# Shaping a minibinder to the loops of a Cu-Zn superoxide dismutase

The target is a Cu-Zn superoxide dismutase from Mucorales: MRFSAIAFAVASATVSLASAQSISAVAYLNSSSVNGLVYFYQENFDSPTRIIANITGLTAGEHGIHIHQFGDLSNGCTSTGSHYNPFNMTHGGPDASERHVGDLGNIVVDNTTGLALLNITSDYVKLKHHTSVIGRAVVVHSDRDDYGLGGSPLSNTTGNAGSRVACGVIGYSSTA

The starting design is a helical minibinder of 77 residues: MNPYEKAVYALRNAPPEDVLEIAVAAIKNGLLQFEEVQGAGMYLKKHGQKEKLKILLDVAKKDPRFDMYKDQLEKLQ

The predicted pose of the binder on its target:
């Protein structure tokens, strides 16, 4: 009887812990010419995060898109600081094992619609973790991210992506 | 372009021999974020410019904006 009672208590505790819920987040990028939404969805505590962006107003081609350390917009996008890099790694492409948590690669303008779309999954971006990106910022840049391969003084840190053309703070979403 | 964007543009396009001078001038004017300072340092290290790297790191370590990055600055040495 004691063994059965202990097993029921353990099962109740594990059921409660297994009820971890999905988390959604959103960043609203709003500038004079570049506007959009970046959605984040994480199914479970340690699951990869789905990242979906819809951005208008970007020039044709590829644009670097990153999560920056600070959700501080007090000096436009400059106050957002550097790429979010809690593990002190070098800049890389979105599929590189050596990359910043904030390294999302490039968003590409669709020549037909003029809309820039991103739809990726990241093992490094978390919403419910000590390295959570909640309260940090998404920044989209004027130029292509070279994935650290470009040979510029800035390739290995910023991806040589140029100016910050729009940014927004990552907050919990009211909807999924 | 604002002054920060101009400094970043100058650094991203710097001839190798000018990287230190451009980065130091920008740091002293409060213009670079840590990632640009780190990029200049990694570039100087990659190109065997140890004396220039030391000068850059000495300037960066004196800037209170980078106090939270001291461990990363030490790793460049």
């Amino acid at each position: 009887m004691r063994f059965s009672a202990i097993a029921f208590a353990v099962a109740s505790a594990t059921v409660s812990l297994a009820s971890a819920q999905s988390i959604s987040a959103v960043a609203y990028l709003n500038s004079s010419s570049v506007n959009g939404l970046v959605y984040f969805y994480q199914e479970n505590f340690d699951s990869p995060t789905r990242i979906i962006a819809n951005i208008t107003g970007l020039t044709a081609g590829e644009h670097g898109i990153h999560i920056h350390q600070f959700g501080d917009l007090s000096n436009g996008c400059t106050s957002t600081g550097s790429h979010y890099n809690p593990f002190n790694m070098t800049h890389g492409g979105p599929d590189a094992s050596e990359r910043h948590v904030g390294d999302l690669g490039n968003i590409v303008v669709d020549n037909t619609t003029g809309l820039a779309l991103l739809n990726i999954t990241s093992d490094y971006v978390k919403l419910k973790h000590h390295t959570s990106v909640i309260g940090r910022a998404v920044v989209v840049h004027s130029d292509r991210d070279d994935y650290g391969l470009g040979g510029s003084p800035l390739s290995n840190t910023t991806g040589n992506a140029g100016s910050r053309v729009a940014c927004g703070v990552i907050g919990y979403s009211s909807t999924a | 372009m604002n002054p920060y964007e101009k400094a970043v543009y100058a650094l991203r396009n710097a001839p190798p021999e000018d990287v230190l001078e451009i980065a130091v001038a920008a740091i002293k004017n409060g213009l670079l974020q840590f990632e640009e300072v780190q990029g200049a340092g990694m570039y100087l290290k990659k190109h065997g410019q140890k004396e220039k790297l030391k000068i850059l790191l000495d300037v960066a370590k004196k800037d209170p904006r980078f106090d939270m990055y001291k461990d990363q600055l030490e790793k460049l040495q």

The site is made almost entirely of target loops. From the binder's first helix, R12 forms a salt bridge with target D143, and L11 rests against target P153 and L154. On the third helix, binder E35 sits among target S82, H83, T157, T158 and R164, while binder Y43 lies against target S152 and P153. Farther along the binder, M68, Y69 and Q72 meet target F70, Q69 and N88, respectively.

All structures here are computed, so every effect on binding is a prediction rather than a measurement. Each variant is built on and compared with the current lead, the best design so far.

## The 150s loop and its surroundings

The first variant, E5T/V19L/Y43I, ranks far lower than the starting design. Binder E5 and V19 only graze target S163 and P153, so Y43 has the most to lose, trading a broad ring for a short, branched side chain. The variant has no reliable placement on the target, however, and the blame cannot be divided.

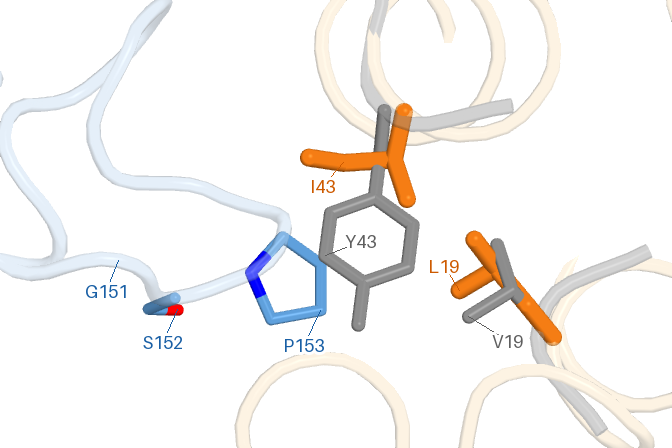
Y43I and V19L near target G151, S152 and P153, with old side chains in gray, new ones in orange and target residues in blue. The close-ups each come from a single predicted structure, whose polar contacts are dashed; the text goes by what most predictions agree on, which may be fewer bonds.

Y4H/F34D/Y69R ranks about level with the start and is not kept. Binder H4 still leans on target T78 but lacks the tyrosine's hydrogen bond to target R164, which bonds to binder Q33 instead. Binder R69 preserves the hydrogen bond to target Q69, and position 34 stays marginal. Elsewhere, binder N2 gains a bond to target T78 and binder M68 leaves target F70, so gains and losses may cancel.

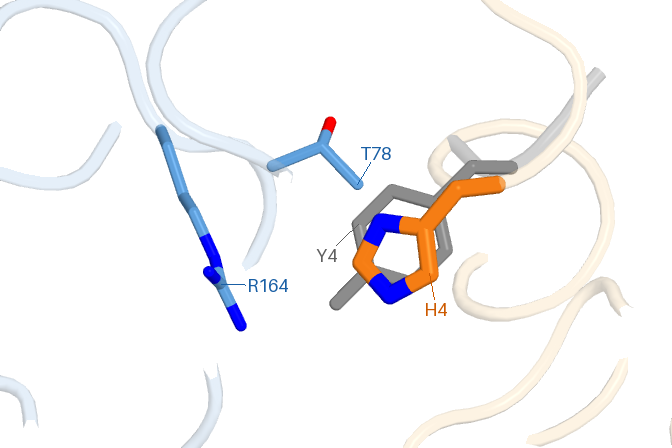
Y4H beside target T78 and R164.

E36I/Y69F is expected to hurt. Isoleucine at 36 lies against target L154, as the glutamate does, but phenylalanine at 69 has no hydroxyl and loses the hydrogen bond to target Q69. That is a plausible cost, though packing on target L154 also shifts from binder R12 to V8.

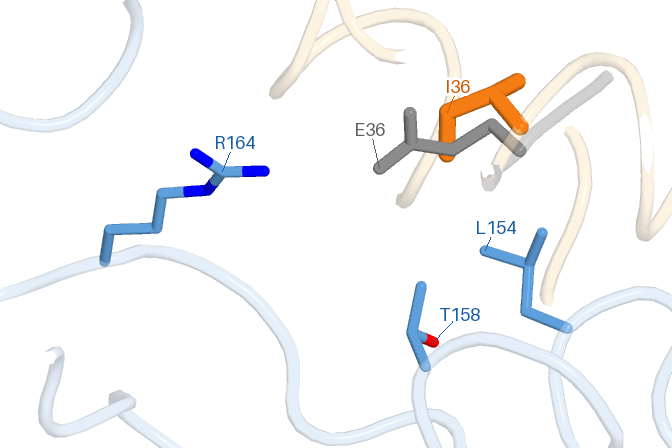
E36I among target L154, T158 and R164.

With R12F/Q72F, the design ranks far lower. In the current lead, R12 pairs with target D143, hydrogen bonds to the side chain and backbone of target N160, and lies along target L154. Binder Q72 rests on target N88. Phenylalanine can supply neither arginine's charge nor its side-chain hydrogen bonds, making R12F the likelier culprit, but there is no dependable bound structure to confirm it.

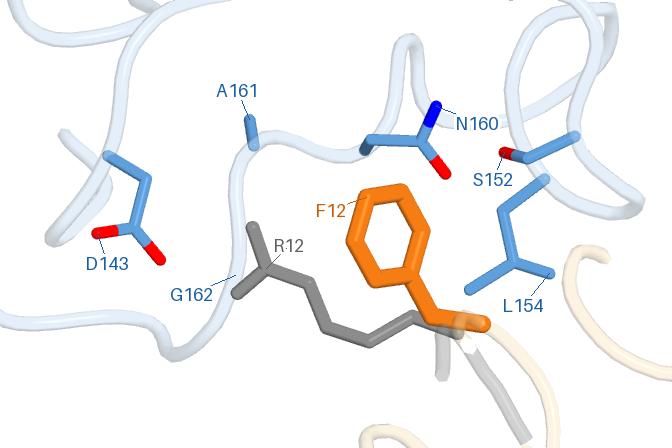
R12F with target D143, S152, L154 and N160.

D18N/Q33D/Y43Q ranks lower. Binder D33 gains a salt bridge to target R164 while binder E35 loses its own, which suggests that the two acids compete for one partner. Binder Q43 keeps contact with target P153 but gives up S152, and position 18 has no lasting contact in either form. A new salt bridge may add little when it displaces an old one.

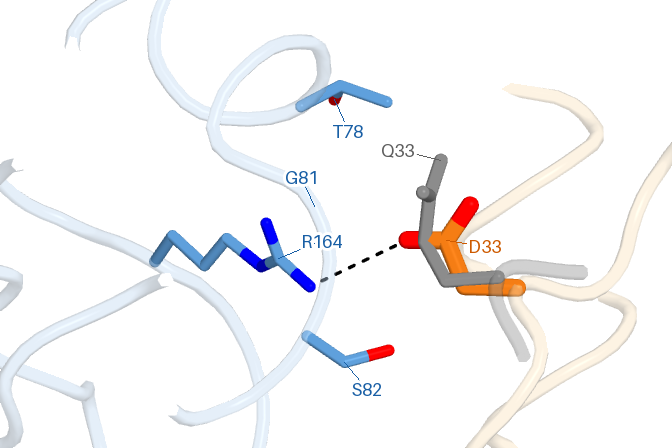
Q33D near target T78, G81, S82 and R164.

The pair Y43I/K75Q is expected to hurt as well. Binder position 75 only brushes target N88 with either side chain. The visible change is at 43, where isoleucine reaches target P153 but no longer covers S152.

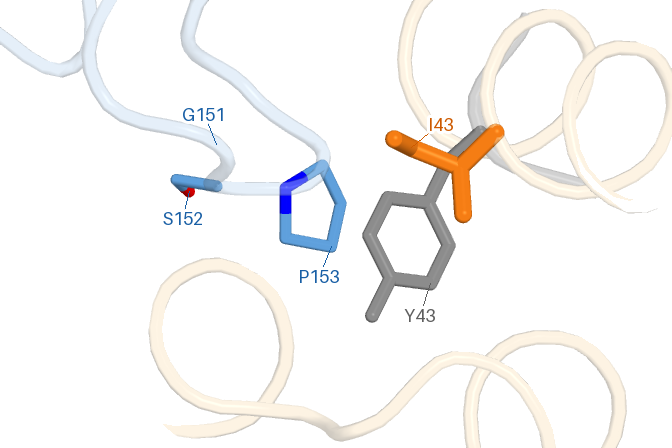
Y43I against target G151, S152 and P153.

Y43L, made alone, ranks lower. Like glutamine and isoleucine, leucine retains target P153 and loses S152, and here the cost belongs to this one position. Hydrophobic character seems insufficient: the flat tyrosine ring probably spans the serine and proline in a way these smaller side chains cannot.

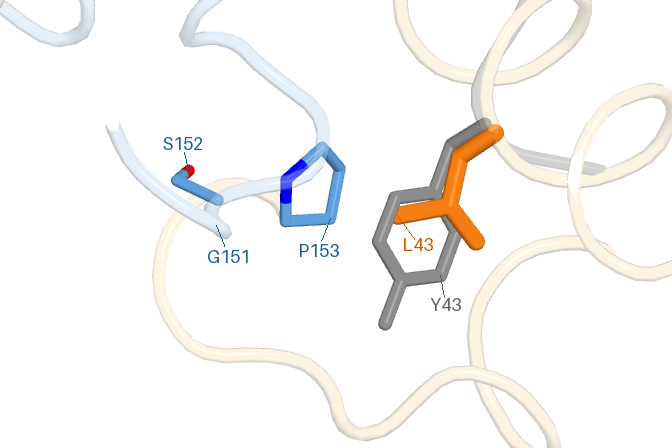
Y43L alongside target G151, S152 and P153.

A40L/Y43I/Q72K ranks far lower, leaving the starting design as the current lead. Besides removing the ring at 43, it enlarges an alanine that just reaches target P153 and adds a charge beside target N88. Crowding near the proline is possible, but the variant finds no convincing position in which to check that.

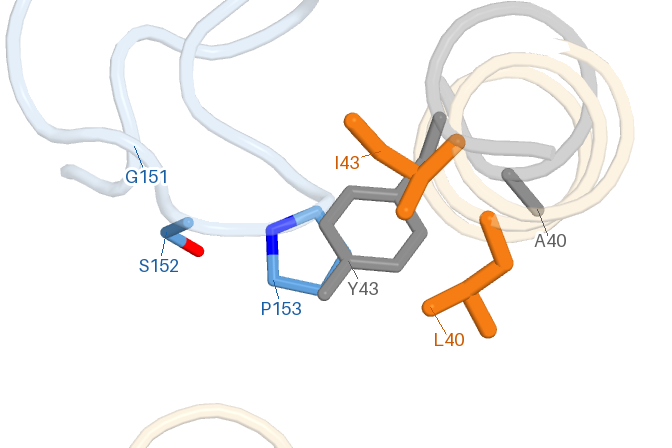
Y43I and A40L around target G151, S152 and P153.

## The center of the site and its flanks

G30P/L31E/E35D ranks higher and becomes the current lead. Where binder L31 has no stable contact, E31 hydrogen bonds to target N75 and rests on T78. The shorter D35 keeps the backbone hydrogen bonds with target S82 and T157, while giving up the glutamate's links to target H83 and R164. Binder P30 stays off the target, though proline may stiffen its loop. The new foothold at 31 is an appealing explanation, but no edit is tested separately.

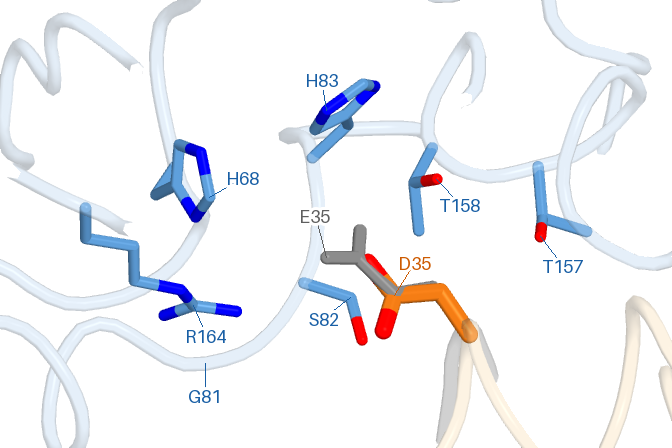
E35D amid target S82, H83, T157, T158 and R164.

On this new background, M42R/K61L is expected to hurt. Binder M42 nestles against target T90 and N156; arginine keeps T90 but exchanges the packing on N156 for a hydrogen bond to its backbone. That may be a poor trade for a charged group that must shed water. Binder position 61 makes no steady contact, although an effect on the fold remains possible.

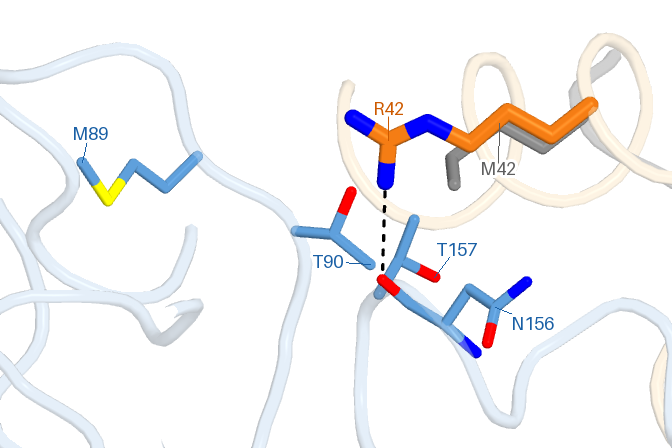
M42R next to target T90 and N156.

Y4H/V24K ranks higher, and both edits are carried forward. By now binder Y4 only skims target T78 and R164, and histidine skims T78 alone. Position 24 stays out of the interface, while binder E36 loses its packing on target L154. These contacts do not explain the gain.

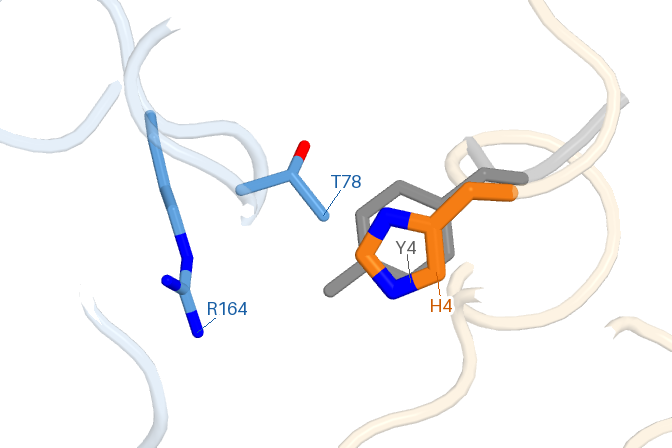
Y4H shown with target T78 and R164.

The single edit L11I is expected to help and joins the current lead. Both side chains sit against target L154, but with isoleucine in place, binder V19 also settles onto target P153. Moving the branch closer to the backbone may let the first two helices fit this nonpolar patch more snugly.

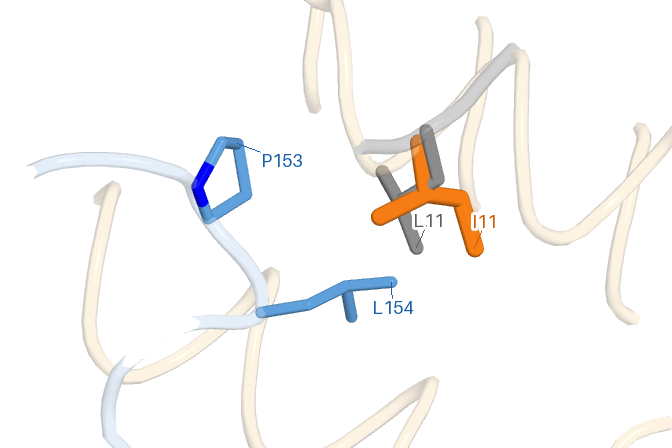
L11I facing target P153 and L154.

## Around target G81 and S82

D35N/Q38S/M42H ranks far lower than the current lead. All three positions face the target from the third helix: D35 hydrogen bonds with target S82 and T157, Q38 leans on target T157, and M42 covers target T90 and N156. The variant yields no trustworthy complex, so the lost charge at 35 cannot be separated from the reshaping at 38 and 42.

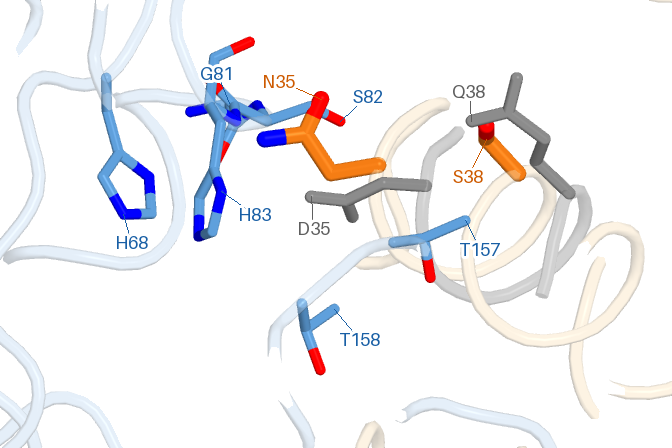
D35N and Q38S laid onto the earlier design's pose, near target S82, H83, T157 and T158.

D35H/M68G is expected to hurt badly. A bulkier, mostly neutral ring replaces the small acid tucked against target S82 and T158, and glycine removes the side chain that meets target F70. Either change could matter, and the variant's placement is too uncertain to show new contacts.

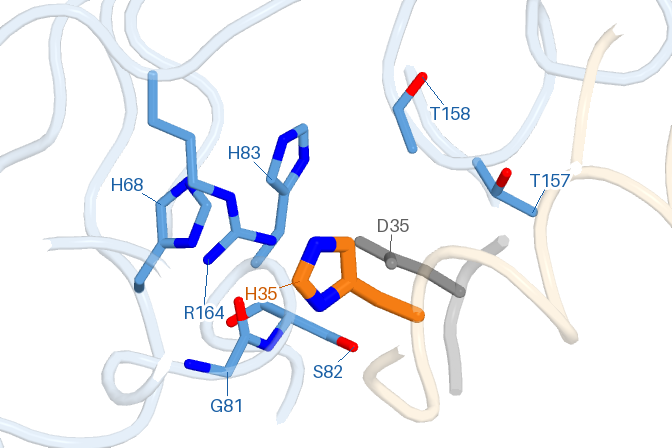
D35H overlaid on the earlier design's pose, with target S82, H83, T158 and R164.

V8I/F34Y/D35Q also ranks far lower. Binder V8 and F34 have only glancing contact with target L154 and S82, leaving D35 as the one closely engaged residue changed. Again no clear binding arrangement emerges. Every variant that removes the acid at 35 fares this way, which suggests that the charge matters, although each carries other edits.

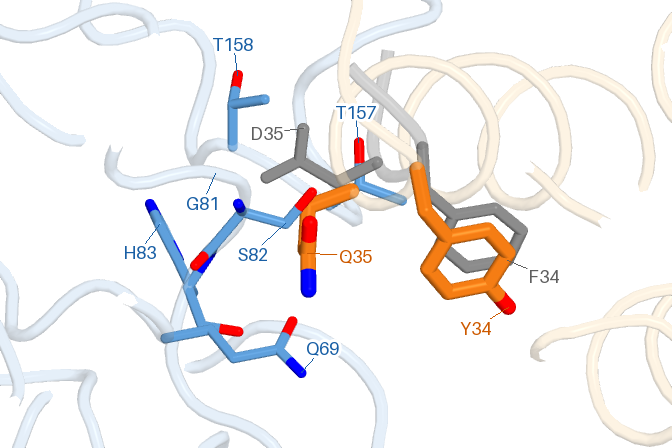
D35Q and F34Y placed on the earlier design's pose, beside target Q69, S82, T157 and T158.

Q33I alone ranks far lower. Both residues lie against target G81, so the visible losses are elsewhere: binder R12 and D35 lose their backbone hydrogen bonds with target S152 and S82, respectively, and binder V19 leaves target P153. Binder E36 regains target L154, evidently without compensating. A branched, nonpolar residue in this binder loop may disturb how the wider interface sits.

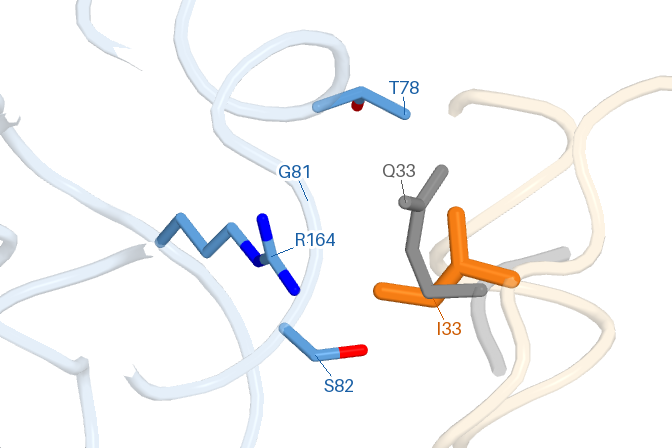
Q33I by target T78, G81, S82 and R164.

## The binder's first helix and the loop after it

R12F/K75S is expected to hurt severely. Binder F12 keeps none of the arginine's contacts with target D143, S152, L154 and N160, and binder S75 loses the lysine's hydrogen bond to the backbone of target N88. The binder shifts, pulling its E5, I11 and V19 off their partners. Binder N2 picks up hydrogen bonds to target D143 and N160, but appears to be a poor substitute for the arginine.

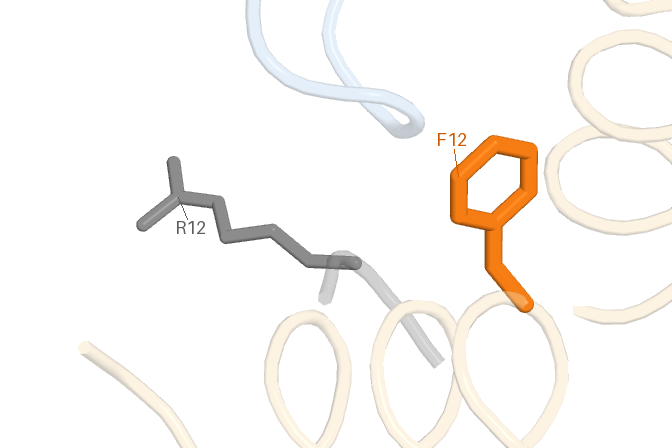
R12F, with the old binder laid onto the new pose.

A14K ranks far lower and is not kept. Alanine and lysine alike scarcely reach target P153. Farther away, binder E5 and E31 lose their hydrogen bonds to target S163 and N75, while binder H4 and E36 gain packing on target R164 and L154. The local contacts do not account for so large a drop; perhaps the longer side chain alters the binder's own loop.

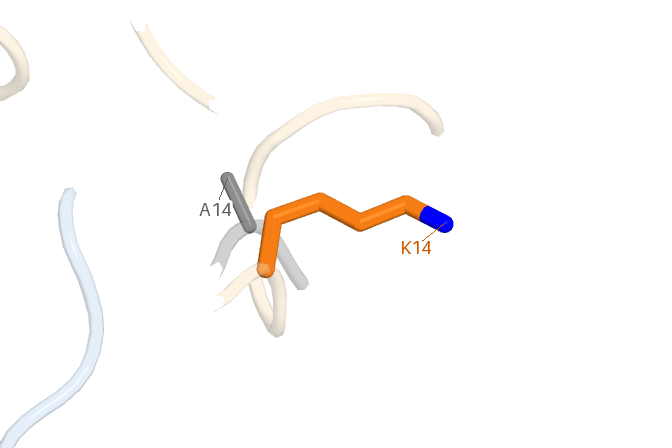
A14K in a loop of the binder.

## The whole interface

The best design overall carries Y4H/L11I/V24K/G30P/L31E/E35D: MNPHEKAVYAIRNAPPEDVLEIAKAAIKNPELQFDEVQGAGMYLKKHGQKEKLKILLDVAKKDPRFDMYKDQLEKLQ

It ranks far higher than the starting design, and its interface is predicted with confidence.

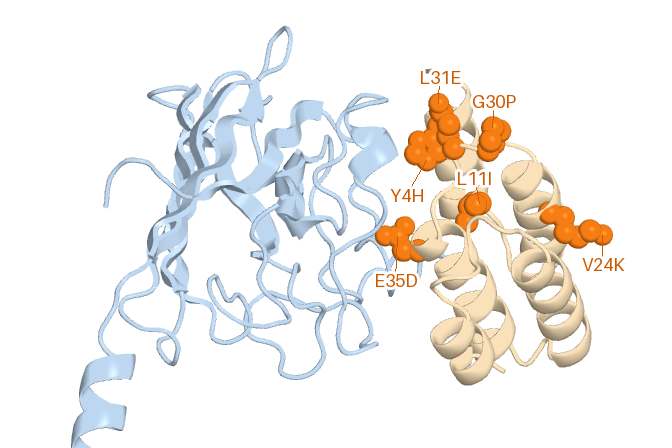
The final complex, with the target in pale blue, the binder in pale orange and side chains that differ from the start as orange spheres.

The predictions favor two polar anchors on the binder. One is arginine at 12, whose charge and reach suit target D143 and N160. The other is an acid at 35, aspartate in the best design, seated against target S82, T157 and T158. The case for both rests on variants with several edits.

Around target S152, P153 and L154, they favor carefully shaped packing: isoleucine at binder position 11 and tyrosine at 43, each supported by a single-edit comparison, with binder V19 alongside. Single edits also support keeping glutamine at 33 and alanine at 14. At the edges, the favored design places glutamate at 31 against target N75 and T78, methionine at 42 against target T90 and N156, and a hydrogen-bonding side chain at 69 against target Q69.

The changes to avoid, on these predictions, are phenylalanine at 12, neutral residues at 35, smaller nonaromatic residues at 43, isoleucine at 33 and lysine at 14. Those two loop positions touch the target only modestly, yet contacts across the modeled interface depend on what sits there.